User: A histidine sits in a loop just past a helical stretch of leucines and charged residues. That is the site on my target, a DUF465 domain-containing protein from Bradyrhizobium. What suits it in a 72-residue minibinder?

Target: MTSDCNDELAVISREIAAKQLSVENQAILIEVLERDGHDMNEQRRVLARERSALATQFARQFQLLEKSCTSGD

Starting design: SPLELYEAVAAVLSEDEAAVLRQPFLILQAIFAELGPSPETERRFMNVLMEAIERMFGGNEKVREILEEFAQ

The predicted pose of the binder on its target:
Amino acid sequence: MTSDCNDELAVISREIAAKQLSVENQAILIEVLERDGHDMNEQRRVLARERSALATQFARQFQLLEKSCTSGD
Amino acid sequence: SPLELYEAVAAVLSEDEAAVLRQPFLILQAIFAELGPSPETERRFMNVLMEAIERMFGGNEKVREILEEFAQ
């Protein structure tokens, strides 16, 4: 009937977009607070971990594309 | 006030955008609460919040109008 692989692609793509926005906003917040004189080193470490998690999601997305999500009948 | 600014901006953003703004606001609120209540702390909080919102959502004309109103 439907291809579950295409559904997983849609879900992970939506999740990637949401995490990209969150990471971008965290980076902005860190920069603004550092300009106001706050030490944000711990928050930068958290951000680096979030970026690594995002990279893992991109790798999963590529795996889905390589494994021929087009084999859906 | 910073809360009034946050609420006004959240009202004109999409649901997904408003959700992403909530955590930054709570973080700022906690940081400036540790500095203690004062007119200067509130002014700093307001300035930082306005800059963050402009960088995050400054392409939205409604957001820019709100920022201009609160700049007084």
């Amino acid at each position: 009937m439907t291809s579950d692989c295409n559904d997983e692609l849609a879900v992970i793509s939506r999740e990637i977009a949401a995490k990209q926005l969150s990471v971008e906003n965290q980076a902005i917040l860190i920069e603004v607070l550092e300009r106001d004189g706050h030490d944000m080193n711990e928050q930068r470490r958290v951000l680096a971990r979030e970026r690594s998690a995002l990279a893992t999601q991109f790798a999963r997305q590529f795996q889905l594309l390589e494994k021929s999500c087009t084999s859906g009948d | 006030s910073p809360l009034e600014l946050y609420e006004a901006v959240a009202a004109v953003l999409s649901e997904d955008e408003a959700a992403v703004l909530r955590q930054p606001f709570l973080i700022l609120q906690a940081i400036f609460a540790e500095l203690g209540p004062s007119p200067e702390t509130e002014r700093r909080f307001m300035n930082v919040l306005m800059e963050a919102i402009e960088r995050m959502f400054g392409g939205n004309e409604k957001v820019r109008e709100i920022l201009e109103e609160f700049a007084q």

Advisor: We can compare each variant with the working design, meaning the best one so far. All the structures and effects on binding here are computed predictions, not measurements.

User: Binder Arg55, in helix 3, rests on target Ile28 and forms a salt bridge with Glu31, but lies near the like-charged Arg35. What does Arg55Asp do?

Advisor: It is predicted to be harmful. No reliable pose emerges, but a short acid would probably lose the Ile28 contact and repel the target's Glu31.

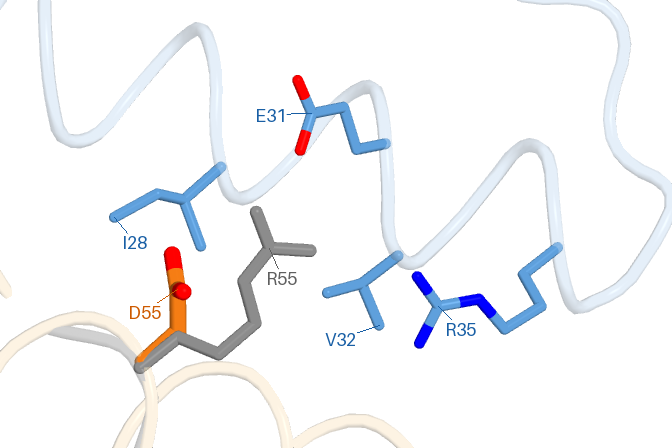
Arg55Asp laid onto the earlier pose near target Ile28, Glu31 and Arg35, with the old side chain gray, the new one orange and target residues blue. Dashes in these pictures mark polar contacts in a single prediction; the discussion ignores those that don't recur across predictions.

User: Binder Arg44, also in helix 3, pairs with target Asp36 and hydrogen-bonds to its backbone. What about Arg44Met?

Advisor: This mutation is expected to hurt. The binder's placement becomes uncertain, plausibly because methionine offers neither the charge nor the hydrogen-bond donors.

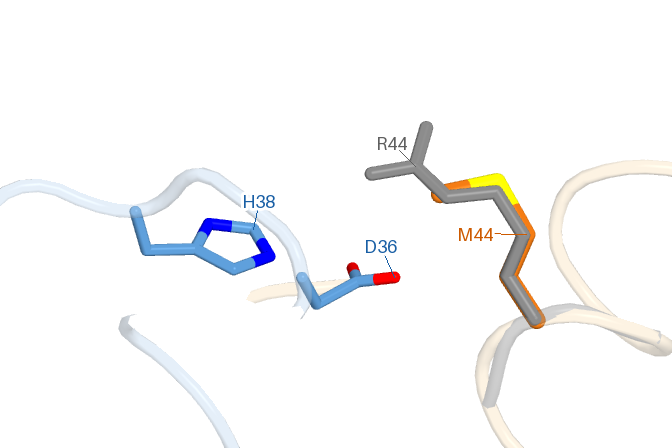
Arg44Met laid onto the earlier pose, beside target Asp36 and His38.

User: And Arg55His, replacing the arginine that meets target Ile28 and Glu31?

Advisor: It is predicted to be harmful, so the starting design stays. There is no dependable pose to inspect, but histidine is shorter and mostly neutral, and likely cannot keep the salt bridge.

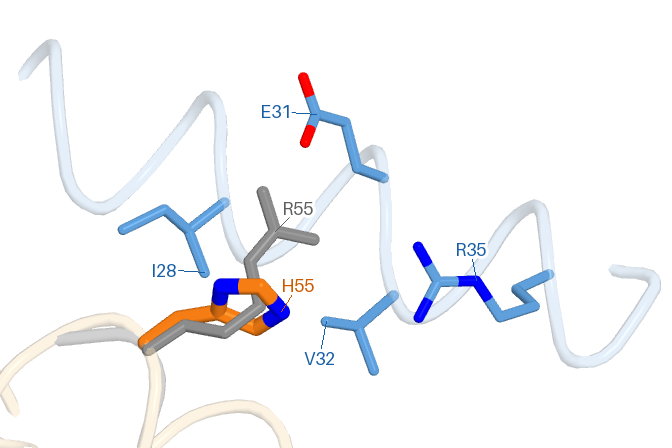
Arg55His overlaid on the earlier pose, with target Ile28, Glu31 and Arg35.

User: In binder helix 2, Pro24 lies against target Leu29. How does Pro24Asn fare?

Advisor: It is expected to help, and it enters the working design. Asparagine keeps the contact, and binder Met56 now reaches target Leu29 too. Removing proline may let the helix settle more comfortably.

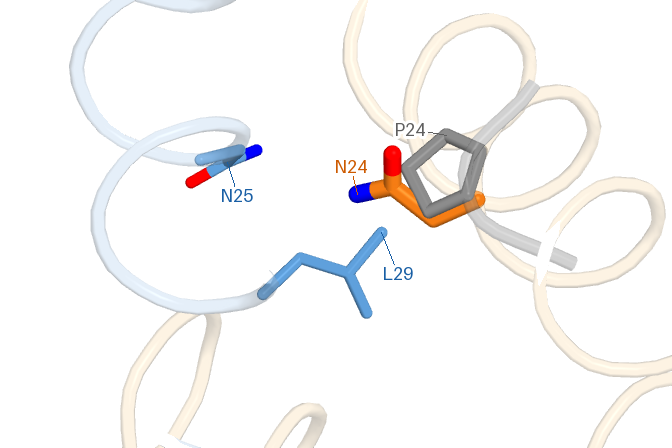
Pro24Asn beside target Asn25 and Leu29.

User: Met56, in binder helix 3, touches target Asn25, Ile28 and Leu29. What happens with Met56Tyr?

Advisor: The change is predicted to be very harmful. The complex has no convincing arrangement, perhaps because a rigid ring cannot fit where flexible methionine does.

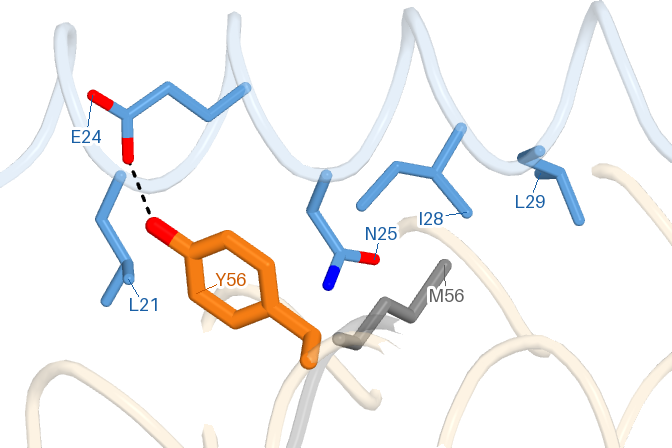
Met56Tyr among target Asn25, Ile28 and Leu29.

User: What about Met56Gln, against those same target residues?

Advisor: That is predicted to be harmless, with no gain, so methionine stays. Glutamine lies against target Asn25 and Ile28 and hydrogen-bonds to the side chain and backbone of Asn25. Those bonds may offset the lost contact with Leu29.

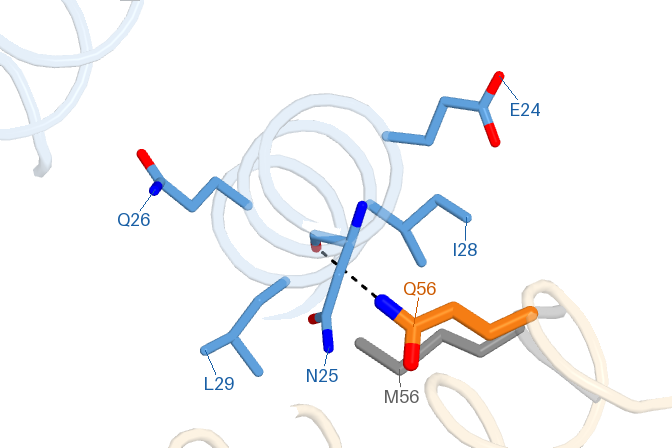
Met56Gln with target Asn25, Ile28 and Leu29.

User: Binder Glu54, in helix 3, has no lasting contact with the target. Does Glu54Arg matter?

Advisor: It is expected to make little difference and is not kept. Arginine finds no steady partner either, which probably explains why the charge reversal is tolerated.

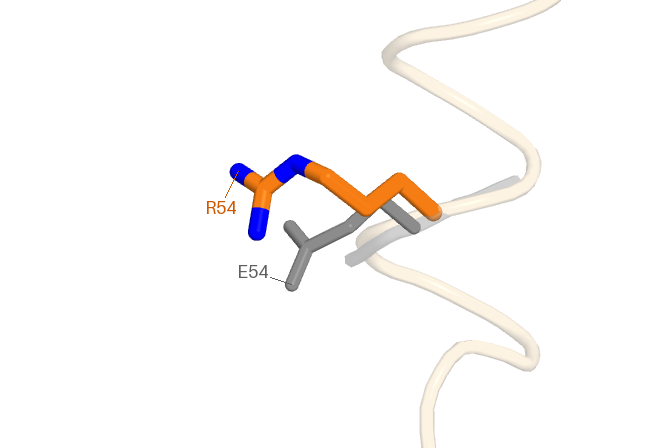
Glu54Arg, with no target residue close enough to draw.

User: Glu51, on the same binder helix, touches target Val32 and forms a salt bridge with Arg35. What of Glu51Tyr?

Advisor: It is expected to hurt. Tyrosine lies against both residues and hydrogen-bonds to target Arg35, so the contacts alone do not explain the result. A bulky ring may sit poorly here.

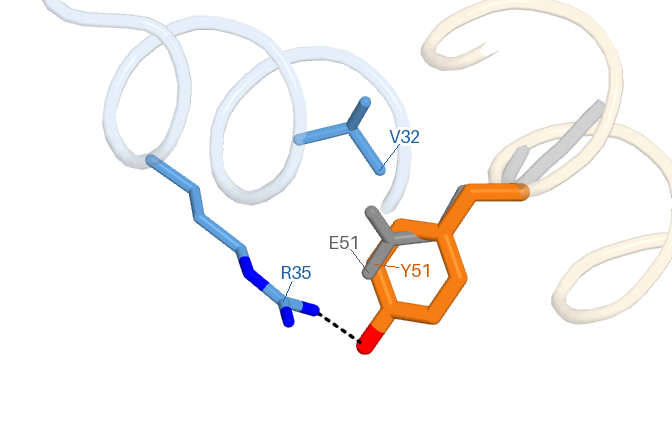
Glu51Tyr beside target Val32 and Arg35.

User: Suppose Ile31Val, Ser38Gly and Thr41Asp come together. Binder Ile31, in helix 2, meets target Leu33 and His38, while binder Ser38 in a loop and Thr41 in helix 3 have no steady target contact.

Advisor: The combination is predicted to be harmful and is dropped. Valine keeps the same partners, the other two positions still have none, and binder Arg55 gains a contact with target Val32. The contacts offer no clear cause, and no single mutation can be blamed.

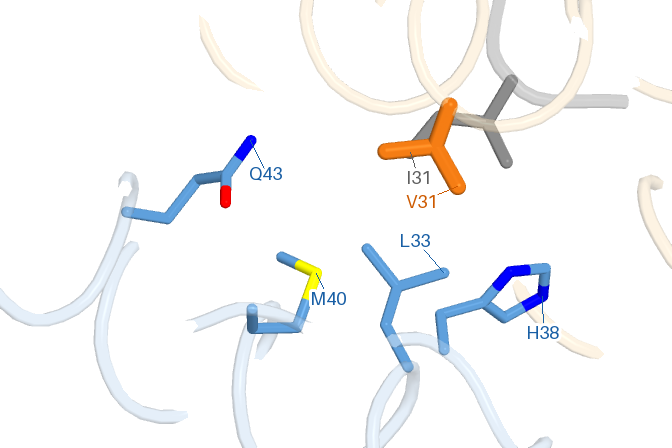
Ile31Val near target Leu33 and His38.

User: Back at binder Glu51, with its target partners Val32 and Arg35, what does Glu51Phe do?

Advisor: It is expected to hurt badly. Only the Val32 contact remains. Phenylalanine brings tyrosine's bulk without a hydroxyl for target Arg35, which may explain the larger penalty.

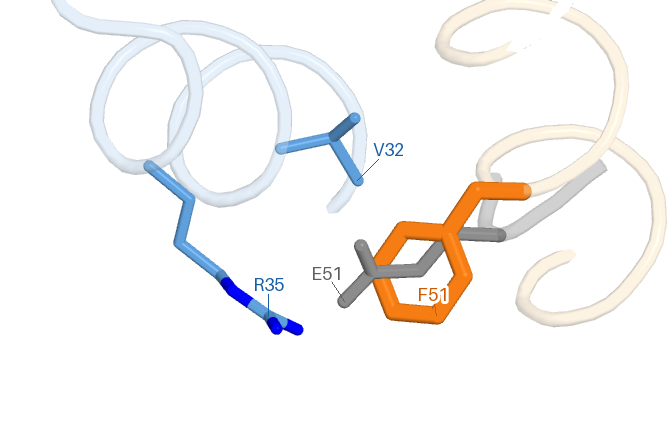
Glu51Phe beside target Val32 and Arg35.

User: How about Val20Ala, Asn24Ser and Ile31Val together in binder helix 2? Val20 touches target Leu21 and Asn25, Asn24 touches target Leu29, and Ile31 touches target Leu33 and His38.

Advisor: This variant is predicted to be helpful, and all three mutations join the working design. Ala20 keeps only target Leu21, Ser24 grazes target Asn25 and Leu29, and Val31 retains isoleucine's partners. Smaller side chains may let the helix seat better, though the credit cannot be divided among them.

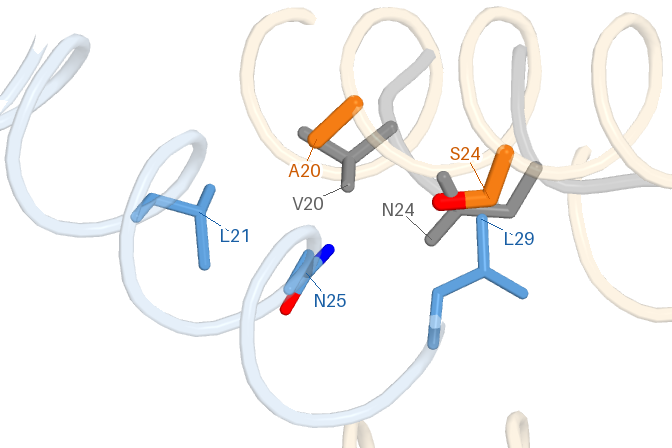
Val20Ala and Asn24Ser facing target Leu21, Asn25 and Leu29.

User: Then what does Ser24Ala do at that light contact with target Asn25 and Leu29?

Advisor: It is predicted to be harmful, so serine stays. Alanine rests on target Leu29 alone. The hydroxyl it lacks may be useful beside the amide of target Asn25.

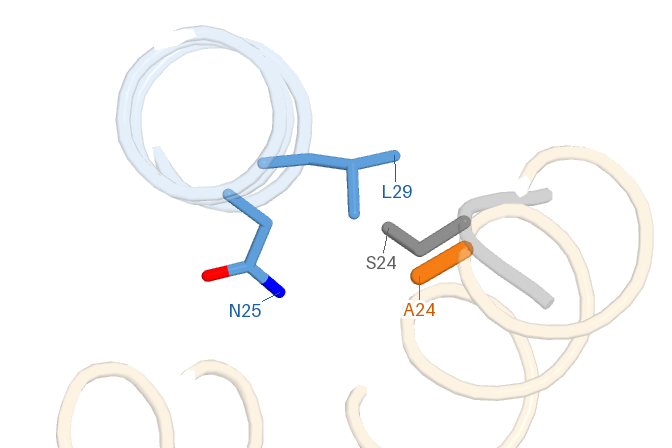
Ser24Ala near target Asn25 and Leu29.

User: Binder Val48, in helix 3, sits against target Val32, Leu33 and Asp36. What about Val48Trp?

Advisor: Tryptophan is expected to hurt. It keeps those partners, hydrogen-bonds to Asp36 and reaches target His38, as does binder Leu35. However, binder Val31 loses target Leu33, and binder Phe32 loses both Leu33 and His38. The large ring seems to gain its contacts at the expense of its neighbors' packing.

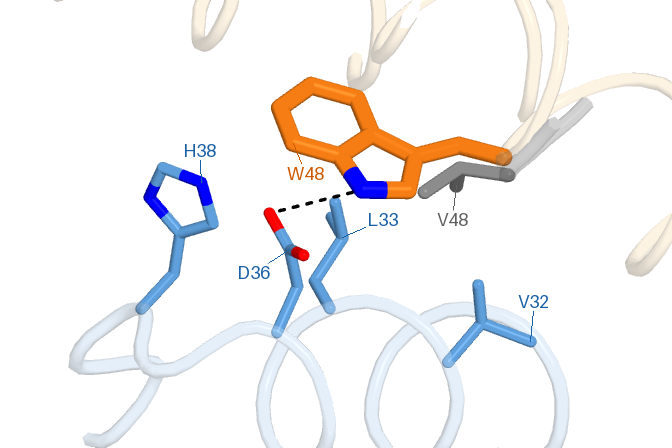
Val48Trp among target Val32, Leu33, Asp36 and His38.

User: Glu51Lys reverses the binder's charge beside target Val32 and Arg35. What follows?

Advisor: It is predicted to be harmless but no better, so glutamate remains. Lysine keeps the Val32 contact without the salt bridge. That suggests the bridge is dispensable, and that the aromatic variants suffer more from their shape than from the missing charge.

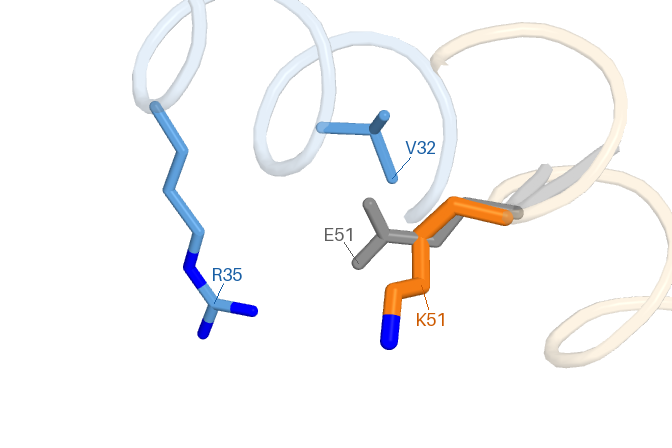
Glu51Lys beside target Val32 and Arg35.

User: In the working design, binder Met56 now touches target Asn25 and Ile28. How does Met56Ser fare?

Advisor: It is expected to help and is carried forward. Serine gives up that packing and hydrogen-bonds to target Asn25. Binder Ser24 and the backbone of Ala20 also bond to that asparagine, and Ala20 now leans on it in place of target Leu21. A small polar side chain probably leaves room for this network to form.

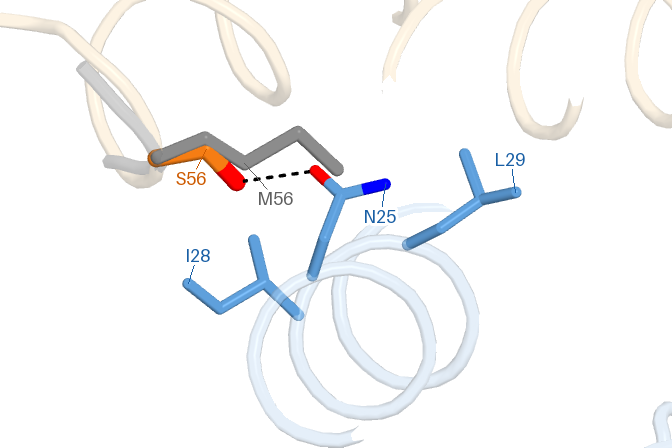
Met56Ser with target Asn25, Ile28 and Leu29.

User: And Ser56Leu, replacing the serine that bonds to target Asn25?

Advisor: Leucine is predicted to be very harmful. It touches target Glu24, Asn25 and Ile28, and binder Ala20 regains target Leu21, but the hydrogen bond from position 56 is gone. A branched, nonpolar side chain may crowd the asparagine in a way that flexible methionine or glutamine avoids.

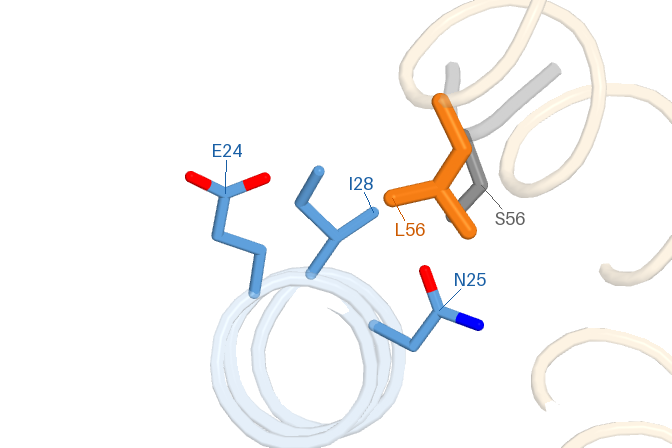
Ser56Leu against target Glu24, Asn25 and Ile28.

User: Binder Ala19, in helix 2, makes no steady target contact. What does Ala19Arg do?

Advisor: It is expected to be neutral and is left out. Arginine also makes no lasting contact, so this position probably lies outside the interface.

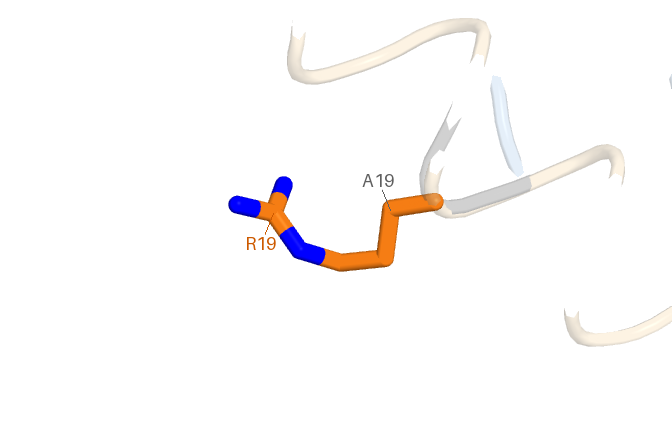
Ala19Arg, with no target residue near enough to show.

User: Which design comes out best overall?

Advisor: The one carrying Val20Ala, Pro24Ser, Ile31Val and Met56Ser. It is predicted to bind far better than the start, and its interface is modelled with confidence.

Final design: SPLELYEAVAAVLSEDEAAALRQSFLILQAVFAELGPSPETERRFMNVLMEAIERSFGGNEKVREILEEFAQ

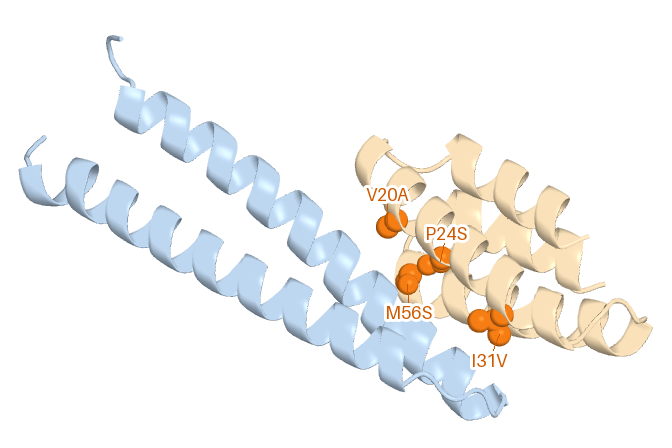
The whole final complex, with the target pale blue, the binder pale orange and side chains that differ from the start as orange spheres.

User: So what does this target want from a binder?

Advisor: The predictions favor small binder residues around target Asn25, with serines at 24 and 56 offering hydrogen bonds and Ala20 adding its backbone. Along the target's Leu29, Val32, Leu33 and His38, they favor a nonpolar surface made of binder Ile27, Leu28, Val31, Phe32 and a compact Val48.

They also favor arginines at binder positions 44 and 55, reaching target Asp36 and Glu31 respectively, and a flexible glutamate or lysine at 51. Binder Asp16 pairs with target Arg14 and binder Glu17 rests on target Leu21, though no variant tests either.

The changes to avoid, by these predictions, are replacing either arginine, losing the hydroxyl at 24, and placing aromatic rings at 48, 51 or 56 or leucine at 56, even where the larger side chain touches more of the target.